Ribosomal protein bL9 from Thioalkalivibrio sulfidiphilus posed a problem of mixed chemistry: a binder had to cover exposed nonpolar side chains on a long helix and nearby loops while accommodating charges of both signs among them.

Target sequence: MEVILLTKVENLGNLGDKVRVRDGYARNYLVPQGKAKYATAENIAEFEARRAELEKAAAEALAVAEARRAKLEALEPVTIASKSGGEGKLFGSVGTHDIAEAVTAAGVEVEKREVRMPLGPIRQTGEYDIELHLHTDVNATVKVVVVAEQ

Starting minibinder, 65 residues: SESDMDVLVDKMARIAARGAREPGDEESLAEAAPLVREILEGVASEEDREEYLRLFKRKAREYWQ

Here is the predicted structure of the unmutated complex.
């Protein structure tokens, strides 16, 4: 009989594939375990409609991320003042939360989890290019200037 | 307000909830979750993906109510 896979099944197929299997395998394993549905015209249509809606939502999210990248890259450098002990060394640090807050205050909303700081928090005054991961295919760079608080 | 990812997750949750026949239709959610996971694989780290998948499931259940 034919079934549509609801998940990858090793040596059988991928999510959304229509495959022919033994009747017992479908009825006693694949379908009861939620790994497949019978490949009726109704089940195929429902699966494809749901997939199309979810893929459209993902495409729209990519477009929104690209628009946000454009706004971020148009920003003037974002200034963060932090207490320092001398020679530009900060008492504390500037981390992902601080950057997300400062960029959001500058007019473009950013979440902490979107900020990438592979070298860890900033502990020195200076100018920094901070990468924001907005979407797998969309990154933005914001210039951050860390200055001493008087 | 919401990140672009929070907006996507919310929209996917609304799509999944529309397939439910009654409150608590866990079978409909279980059918949508692999598709949502596949989409999230293209967008985030494994840690972020699990958080967004949990958020998806929570929002989908909320929309049943």
């Amino acid at each position: 009989m034919e079934v549509i896979l609801l998940t990858k099944v090793e040596n059988l197929g991928n999510l959304g594939d229509k495959v022919r299997v033994r009747d017992g395998y479908a009825r006693n394993y694949l379908v009861p375990q939620g790994k497949a549905k019978y490949a009726t015209a109704e089940n195929i249509a429902e699966f494809e409609a749901r997939r199309a809606e979810l893929e459209k939502a993902a495409a729209e999210a990519l477009a929104v991320a690209e628009a946000r990248r454009a706004k971020l890259e148009a920003l003037e450098p974002v200034t963060i003042a932090s207490k320092s002990g001398g020679e530009g060394k900060l008492f504390g640090s500037v981390g992902t939360h601080d950057i997300a807050e400062a960029v959001t205050a500058a007019g473009v909303e950013v979440e902490k989890r979107e900020v990438r700081m592979p070298l860890g928090p900033i502990r020195q005054t200076g100018e920094y290019d901070i990468e924001l991961h907005l979407h797998t295919d969309v990154n933005a760079t914001v210039k951050v200037v860390v200055v001493a608080e008087q | 307000s919401e990140s672009d990812m929070d907006v996507l997750v919310d929209k996917m949750a609304r799509i999944a909830a529309r397939g439910a026949r009654e409150p608590g239709d866990e079978e409909s959610l279980a059918e949508a979750a692999p598709l949502v996971r596949e989409i999230l694989e293209g967008v985030a780290s494994e840690e972020d993906r699990e958080e967004y998948l949990r958020l998806f499931k929570r929002k989908a259940r909320e929309y049943w109510q």

All structures and outcomes here were computed, not measured.

## Round 1: S3D and L35F

On this prediction, S3D with L35F would make binding far weaker than the starting design's. Binder L35, in helix 2, had nestled among target L15, F47, R50, R51 and L54, whereas binder S3 only grazed the surface. The variant could not be placed reliably and was dropped.

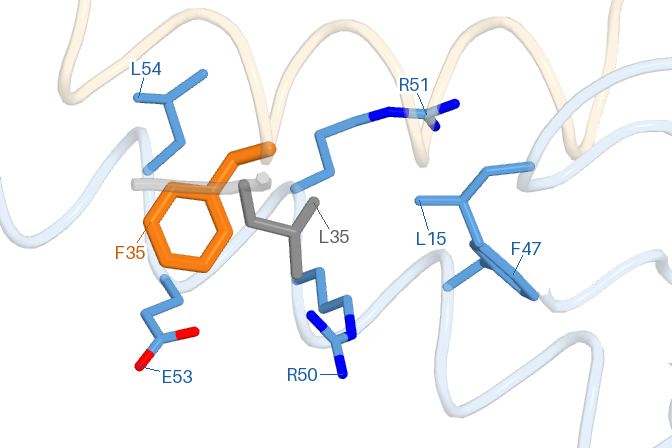
L35F (old side chain gray, new orange) is shown with target residues in blue, including L15, F47 and L54. The close-ups each come from a single predicted structure, whose polar contacts are dashed; the text follows the consensus of the predictions, so the two can differ.

## Round 2: E38R

Adding E38R was expected to weaken binding greatly. Binder E38, in helix 2, had rested on target L15 and formed a salt bridge with target R51. Reversing the charge plausibly turned attraction into repulsion, although no dependable pose emerged.

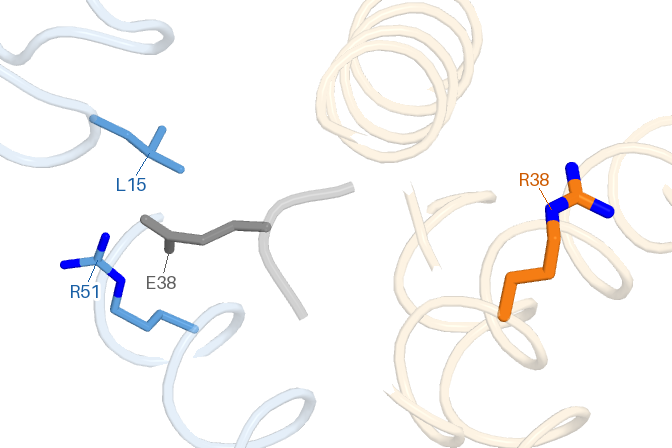
E38R is overlaid on the earlier design's pose beside target L15 and R51.

## Round 3: E2V and E31A

Against the starting design, E2V with E31A was computed to be worse. Binder E2 had no lasting contact, while binder E31, in helix 2, had paired with target K37. Losing that salt bridge was the likelier cause, but the pose was uncertain and neither mutation was isolated.

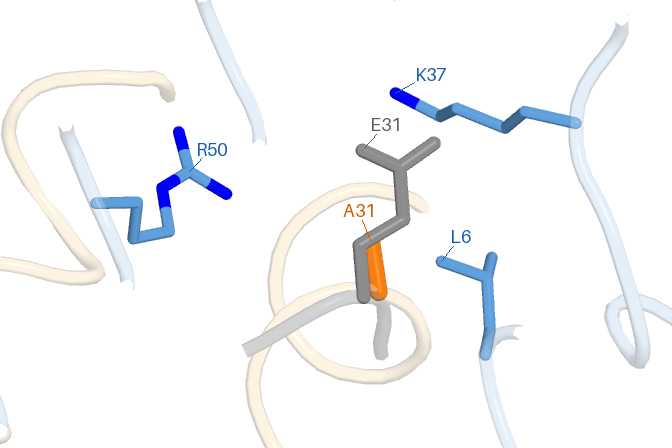
E31A is shown with target L6, K37 and R50.

## Round 4: L35F

For L35F alone, expected binding was far weaker than the starting design's. It therefore sufficed for a loss like that of round 1. No reliable pose was found, but the rigid ring probably did not fit the space leucine had filled.

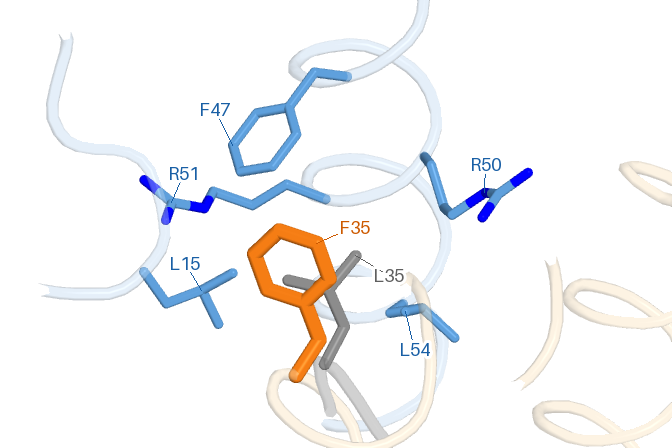
L35F is shown among target L15, F47, R50, R51 and L54.

## Round 5: E2A, D4F and Y52S

The E2A, D4F and Y52S variant showed far weaker predicted binding, so the starting design stayed. Only binder D4, in helix 1, had made steady contacts, with target V64, the A65 backbone and, through a salt bridge, R68. Without a trustworthy pose, the cause remained unresolved.

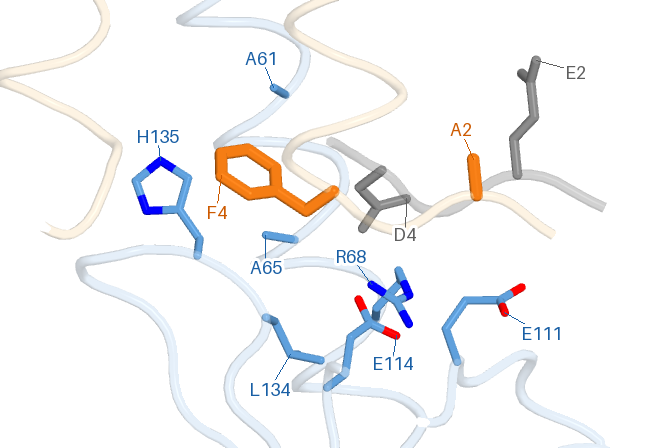
D4F and E2A are shown with target residues including A65, R68 and E111.

## Round 6: A32W

On this prediction, A32W would make binding stronger, and the variant became the best design so far. Alanine in helix 2 had scarcely reached target R50, whereas tryptophan lay against both R50 and L54. Its broad ring probably covered exposed nonpolar surface. Elsewhere, binder I39 gained contact with target A58, and binder I15 lost target L54.

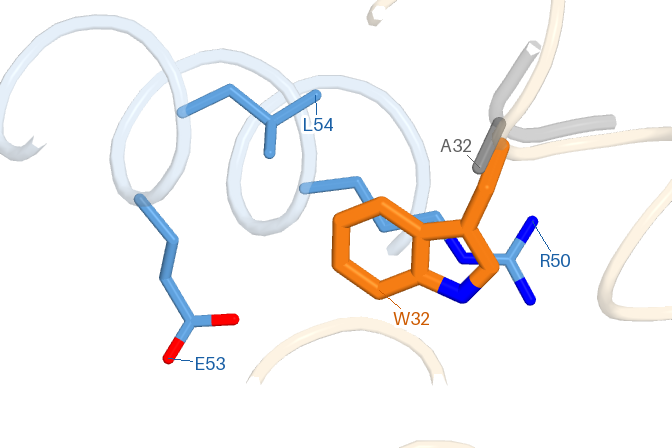
A32W is shown with target R50, E53 and L54.

## Round 7: P23E and S45F

Adding P23E and S45F was expected to tighten binding, and both were kept. In the binder's loop, S45 had only brushed target T136, while F45 lay across H133, H135 and T136. Binder E23, in helix 1, approached the like-charged target E46. The aromatic packing seemed the likelier benefit, though neither mutation was tested alone.

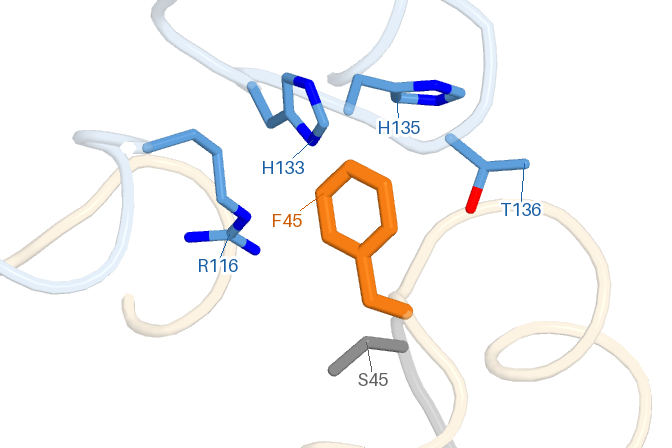
S45F is shown with target R116, H133, H135 and T136.

## Round 8: W32A, P34F and V43K

Against the best design so far, W32A, P34F and V43K together were computed to be far worse. Within helix 2, A32 gave up the tryptophan's packing, and F34 met target T7 and L15 instead of L6 and T7. Binder K43 lost valine's contact with target H135 and its backbone hydrogen bonds to T136. Any of these changes could have contributed.

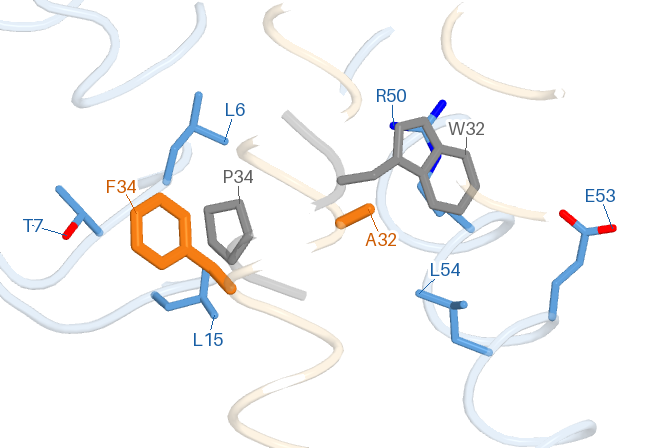
P34F and W32A are shown with target residues including T7, L15, R50 and L54.

## Round 9: M12F and E31D

For M12F with E31D, expected binding was weaker than that of the best design so far. In helix 1, binder F12 kept methionine's contact with target L54 and added A57. Binder D31 retained a salt bridge to target R50 but lost K37 and L6, perhaps because aspartate has a shorter reach. Either mutation could have been responsible.

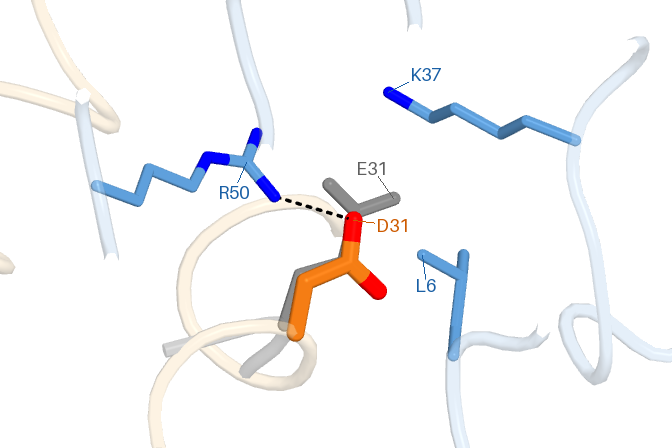
E31D is shown with target L6, K37 and R50.

## Round 10: E31A, E38R and E47A

The E31A, E38R and E47A variant showed far weaker predicted binding. Salt bridges disappeared from binder position 31 to target K37 and R50, from 38 to target R51, and from 47, in helix 3, to target R116. Binder R38 now sat near the positive target R51, consistent with the repulsion inferred in round 2.

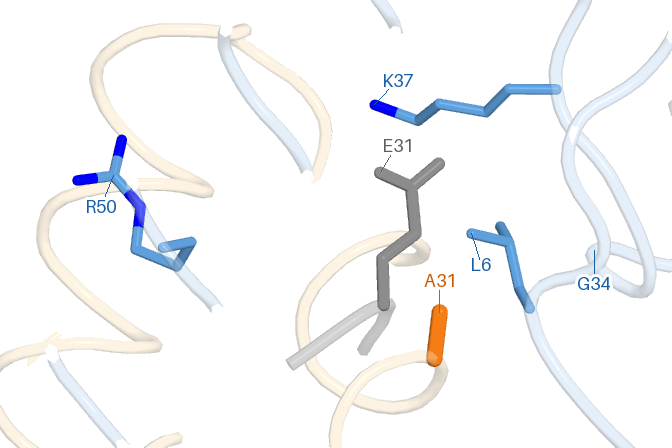
E31A is shown with target L6, G34, K37 and R50.

## Round 11: D4M, D6E and A17V

On this prediction, D4M, D6E and A17V would make binding stronger, and all three helix 1 mutations were carried forward. Binder position 4 traded a salt bridge with target R68 for packing against V64 and A65, a nonpolar patch that plausibly suited flexible methionine. Binder positions 6 and 17 had no steady contacts before or after, but indirect contributions remained possible.

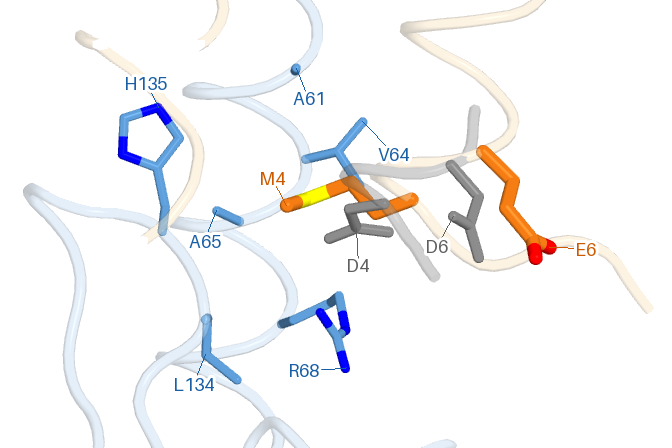
D4M and D6E are shown with target residues including V64, A65 and R68.

## Round 12: K57L

Adding K57L was expected to leave binding about the same, and it was not kept. Neither lysine nor leucine at this helix 3 position engaged the target, which probably explained why removing the charge mattered little.

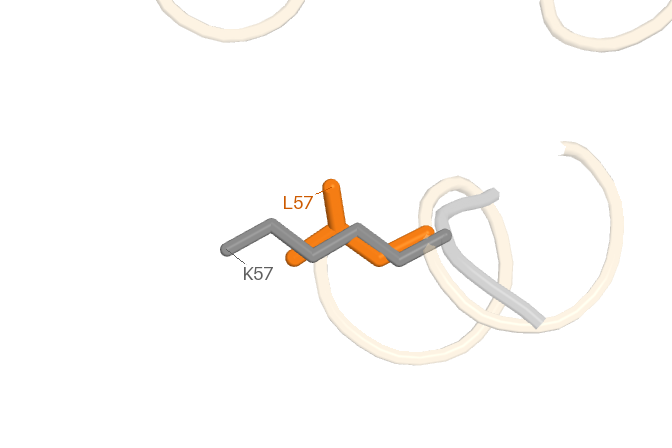
K57L is shown with no target residue close enough to draw.

## Round 13: R21K

Against the best design so far, R21K was computed to be roughly equivalent and was set aside. The swap preserved a positive charge in helix 1, where neither side chain held a target contact.

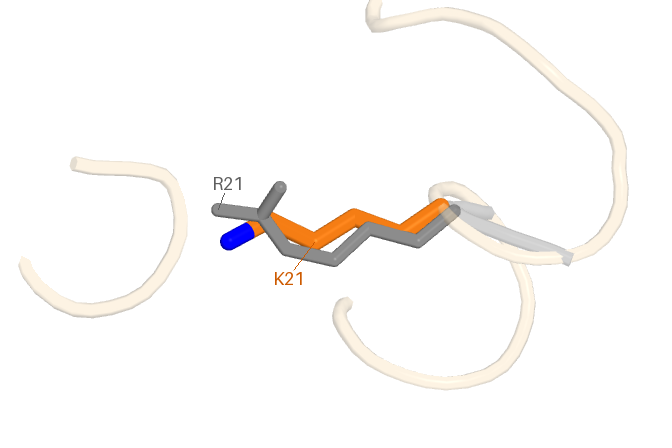
R21K is shown without any target residue in range.

## Round 14: M12F and E27K

For M12F with E27K, expected binding was weaker than that of the best design so far. Binder F12 again touched target A57 as well as L54, while position 27, in helix 2, made no steady contact. Binder E38 lost its packing against target L15, but the contacts offered no firm explanation.

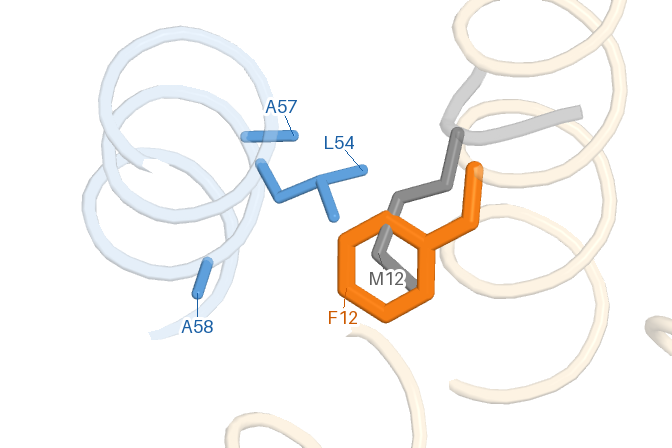
M12F is shown with target L54, A57 and A58.

## Round 15: M12F and R21K

The M12F and R21K variant showed predicted binding on par with the best design so far and was not adopted. Binder F12 added target A57, and binder K21 stayed unengaged. Binder L35, I39 and V43 lost contact with target F47, E55 and H135, respectively, without an evident net cost.

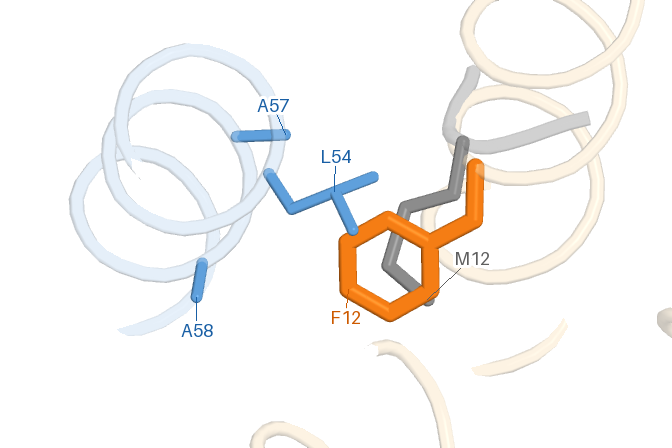
M12F is shown beside target L54, A57 and A58.

## Round 16: M12F, R21K and K57L

On this prediction, M12F, R21K and K57L together would make binding weaker. Binder F12 reached target L54 and A57 as before, and the other two positions remained off the interface. The contacts did not explain the decline.

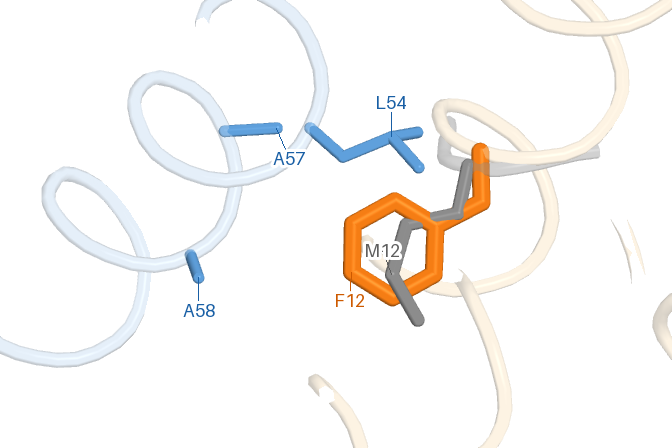
M12F is drawn with target L54, A57 and A58.

## Round 17: M12F, E46P and F56Y

Adding M12F, E46P and F56Y to the binder was expected to make little difference, and none was retained. The two helix 3 positions had no steady target contact before or after. Binder F12 once more gained target A57 without an overall benefit.

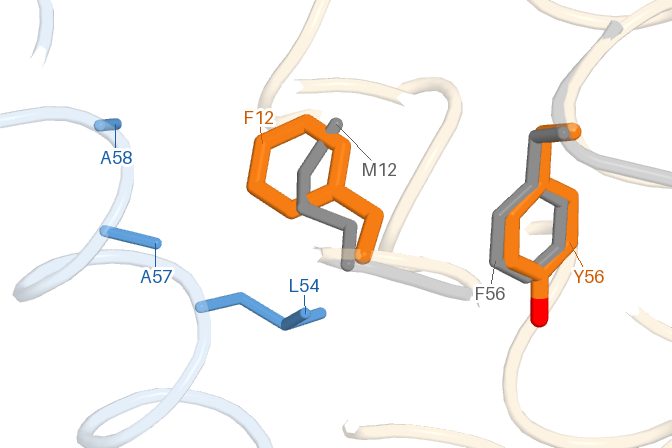
M12F and F56Y are shown with target L54, A57 and A58.

## Round 18: V43I, F45V and E51M

Against the best design so far, V43I, F45V and E51M together were computed to be far worse. Binder I43 preserved valine's contacts and added target A58. Binder V45 kept target H133 but lost H135 and T136, and binder M51 gave up a salt bridge to target R113. These losses were the likelier causes, although their shares could not be separated.

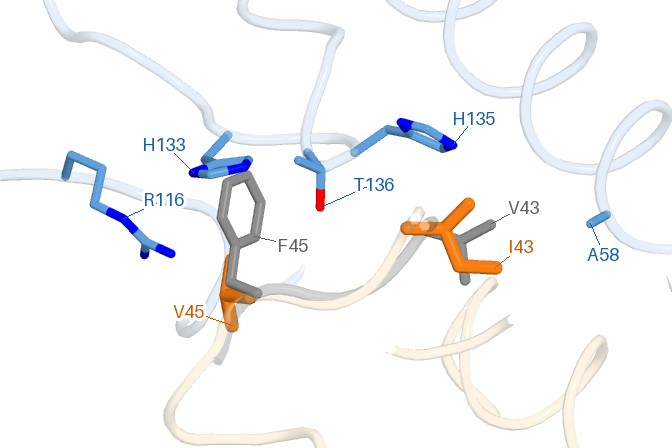
V43I and F45V are shown with target residues including A58, H133, H135 and T136.

## Round 19: E27K

For E27K, expected binding was on par with the best design so far, which stayed unchanged. Glutamate had made no steady contact, and lysine only grazed target P32. This pointed toward M12F in the round 14 loss, though rounds 15 and 17 had tolerated it.

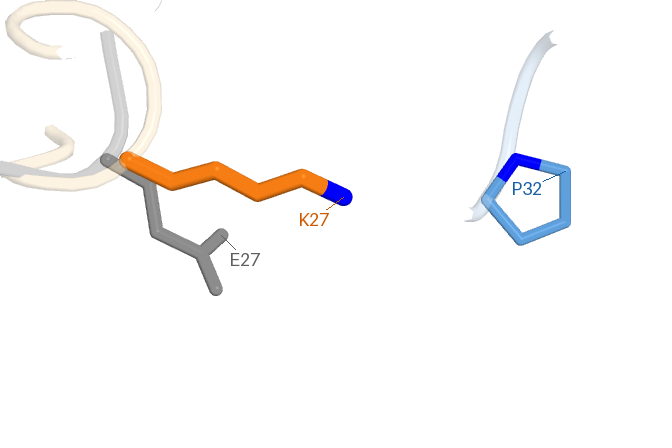
E27K is shown with target P32.

## The final design and what the predictions favor

The best design overall came from round 11 and carried D4M, D6E, A17V, P23E, A32W and S45F. Its interface was modelled with confidence, and its predicted binding was far stronger than the starting design's.

Final sequence: SESMMEVLVDKMARIAVRGAREEGDEESLAEWAPLVREILEGVAFEEDREEYLRLFKRKAREYWQ

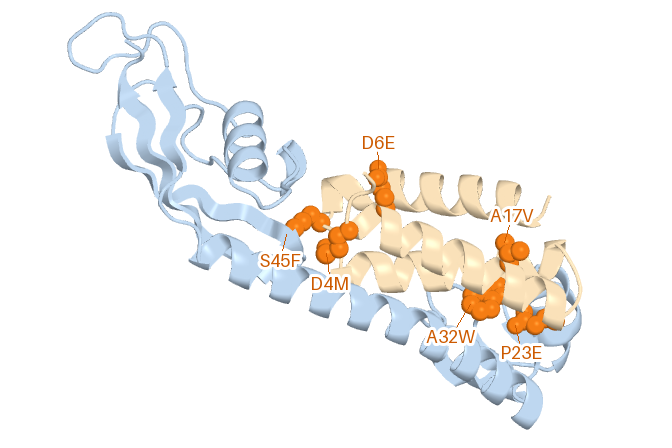
The final complex is shown with the target pale blue, the binder pale orange and side chains that differ from the start as orange spheres.

The predictions favored a nonpolar core around target L54, formed by binder M12, I15, W32, L35, V36 and I39. Single mutations supported tryptophan over alanine at 32 and leucine over phenylalanine at 35, so the value of bulk depended on its location. On the flanks, with evidence only from combined mutations, they favored binder M4 against target V64 and A65, and an aromatic binder F45 against target H133, H135 and T136, beside a nonpolar binder V43.

Around that core, they favored acidic side chains facing the target's basic ones: most clearly binder E38 with target R51, and more tentatively binder E31 with target K37 and R50, binder E47 with target R116, and binder E51 with target R113. The clearest changes to avoid were L35F and E38R. Combinations that shortened binder residue 31 or 45, or put lysine at 43, were also disfavored. No variant containing M12F improved predicted binding, and single mutations at binder positions 21, 27 and 57 made little difference.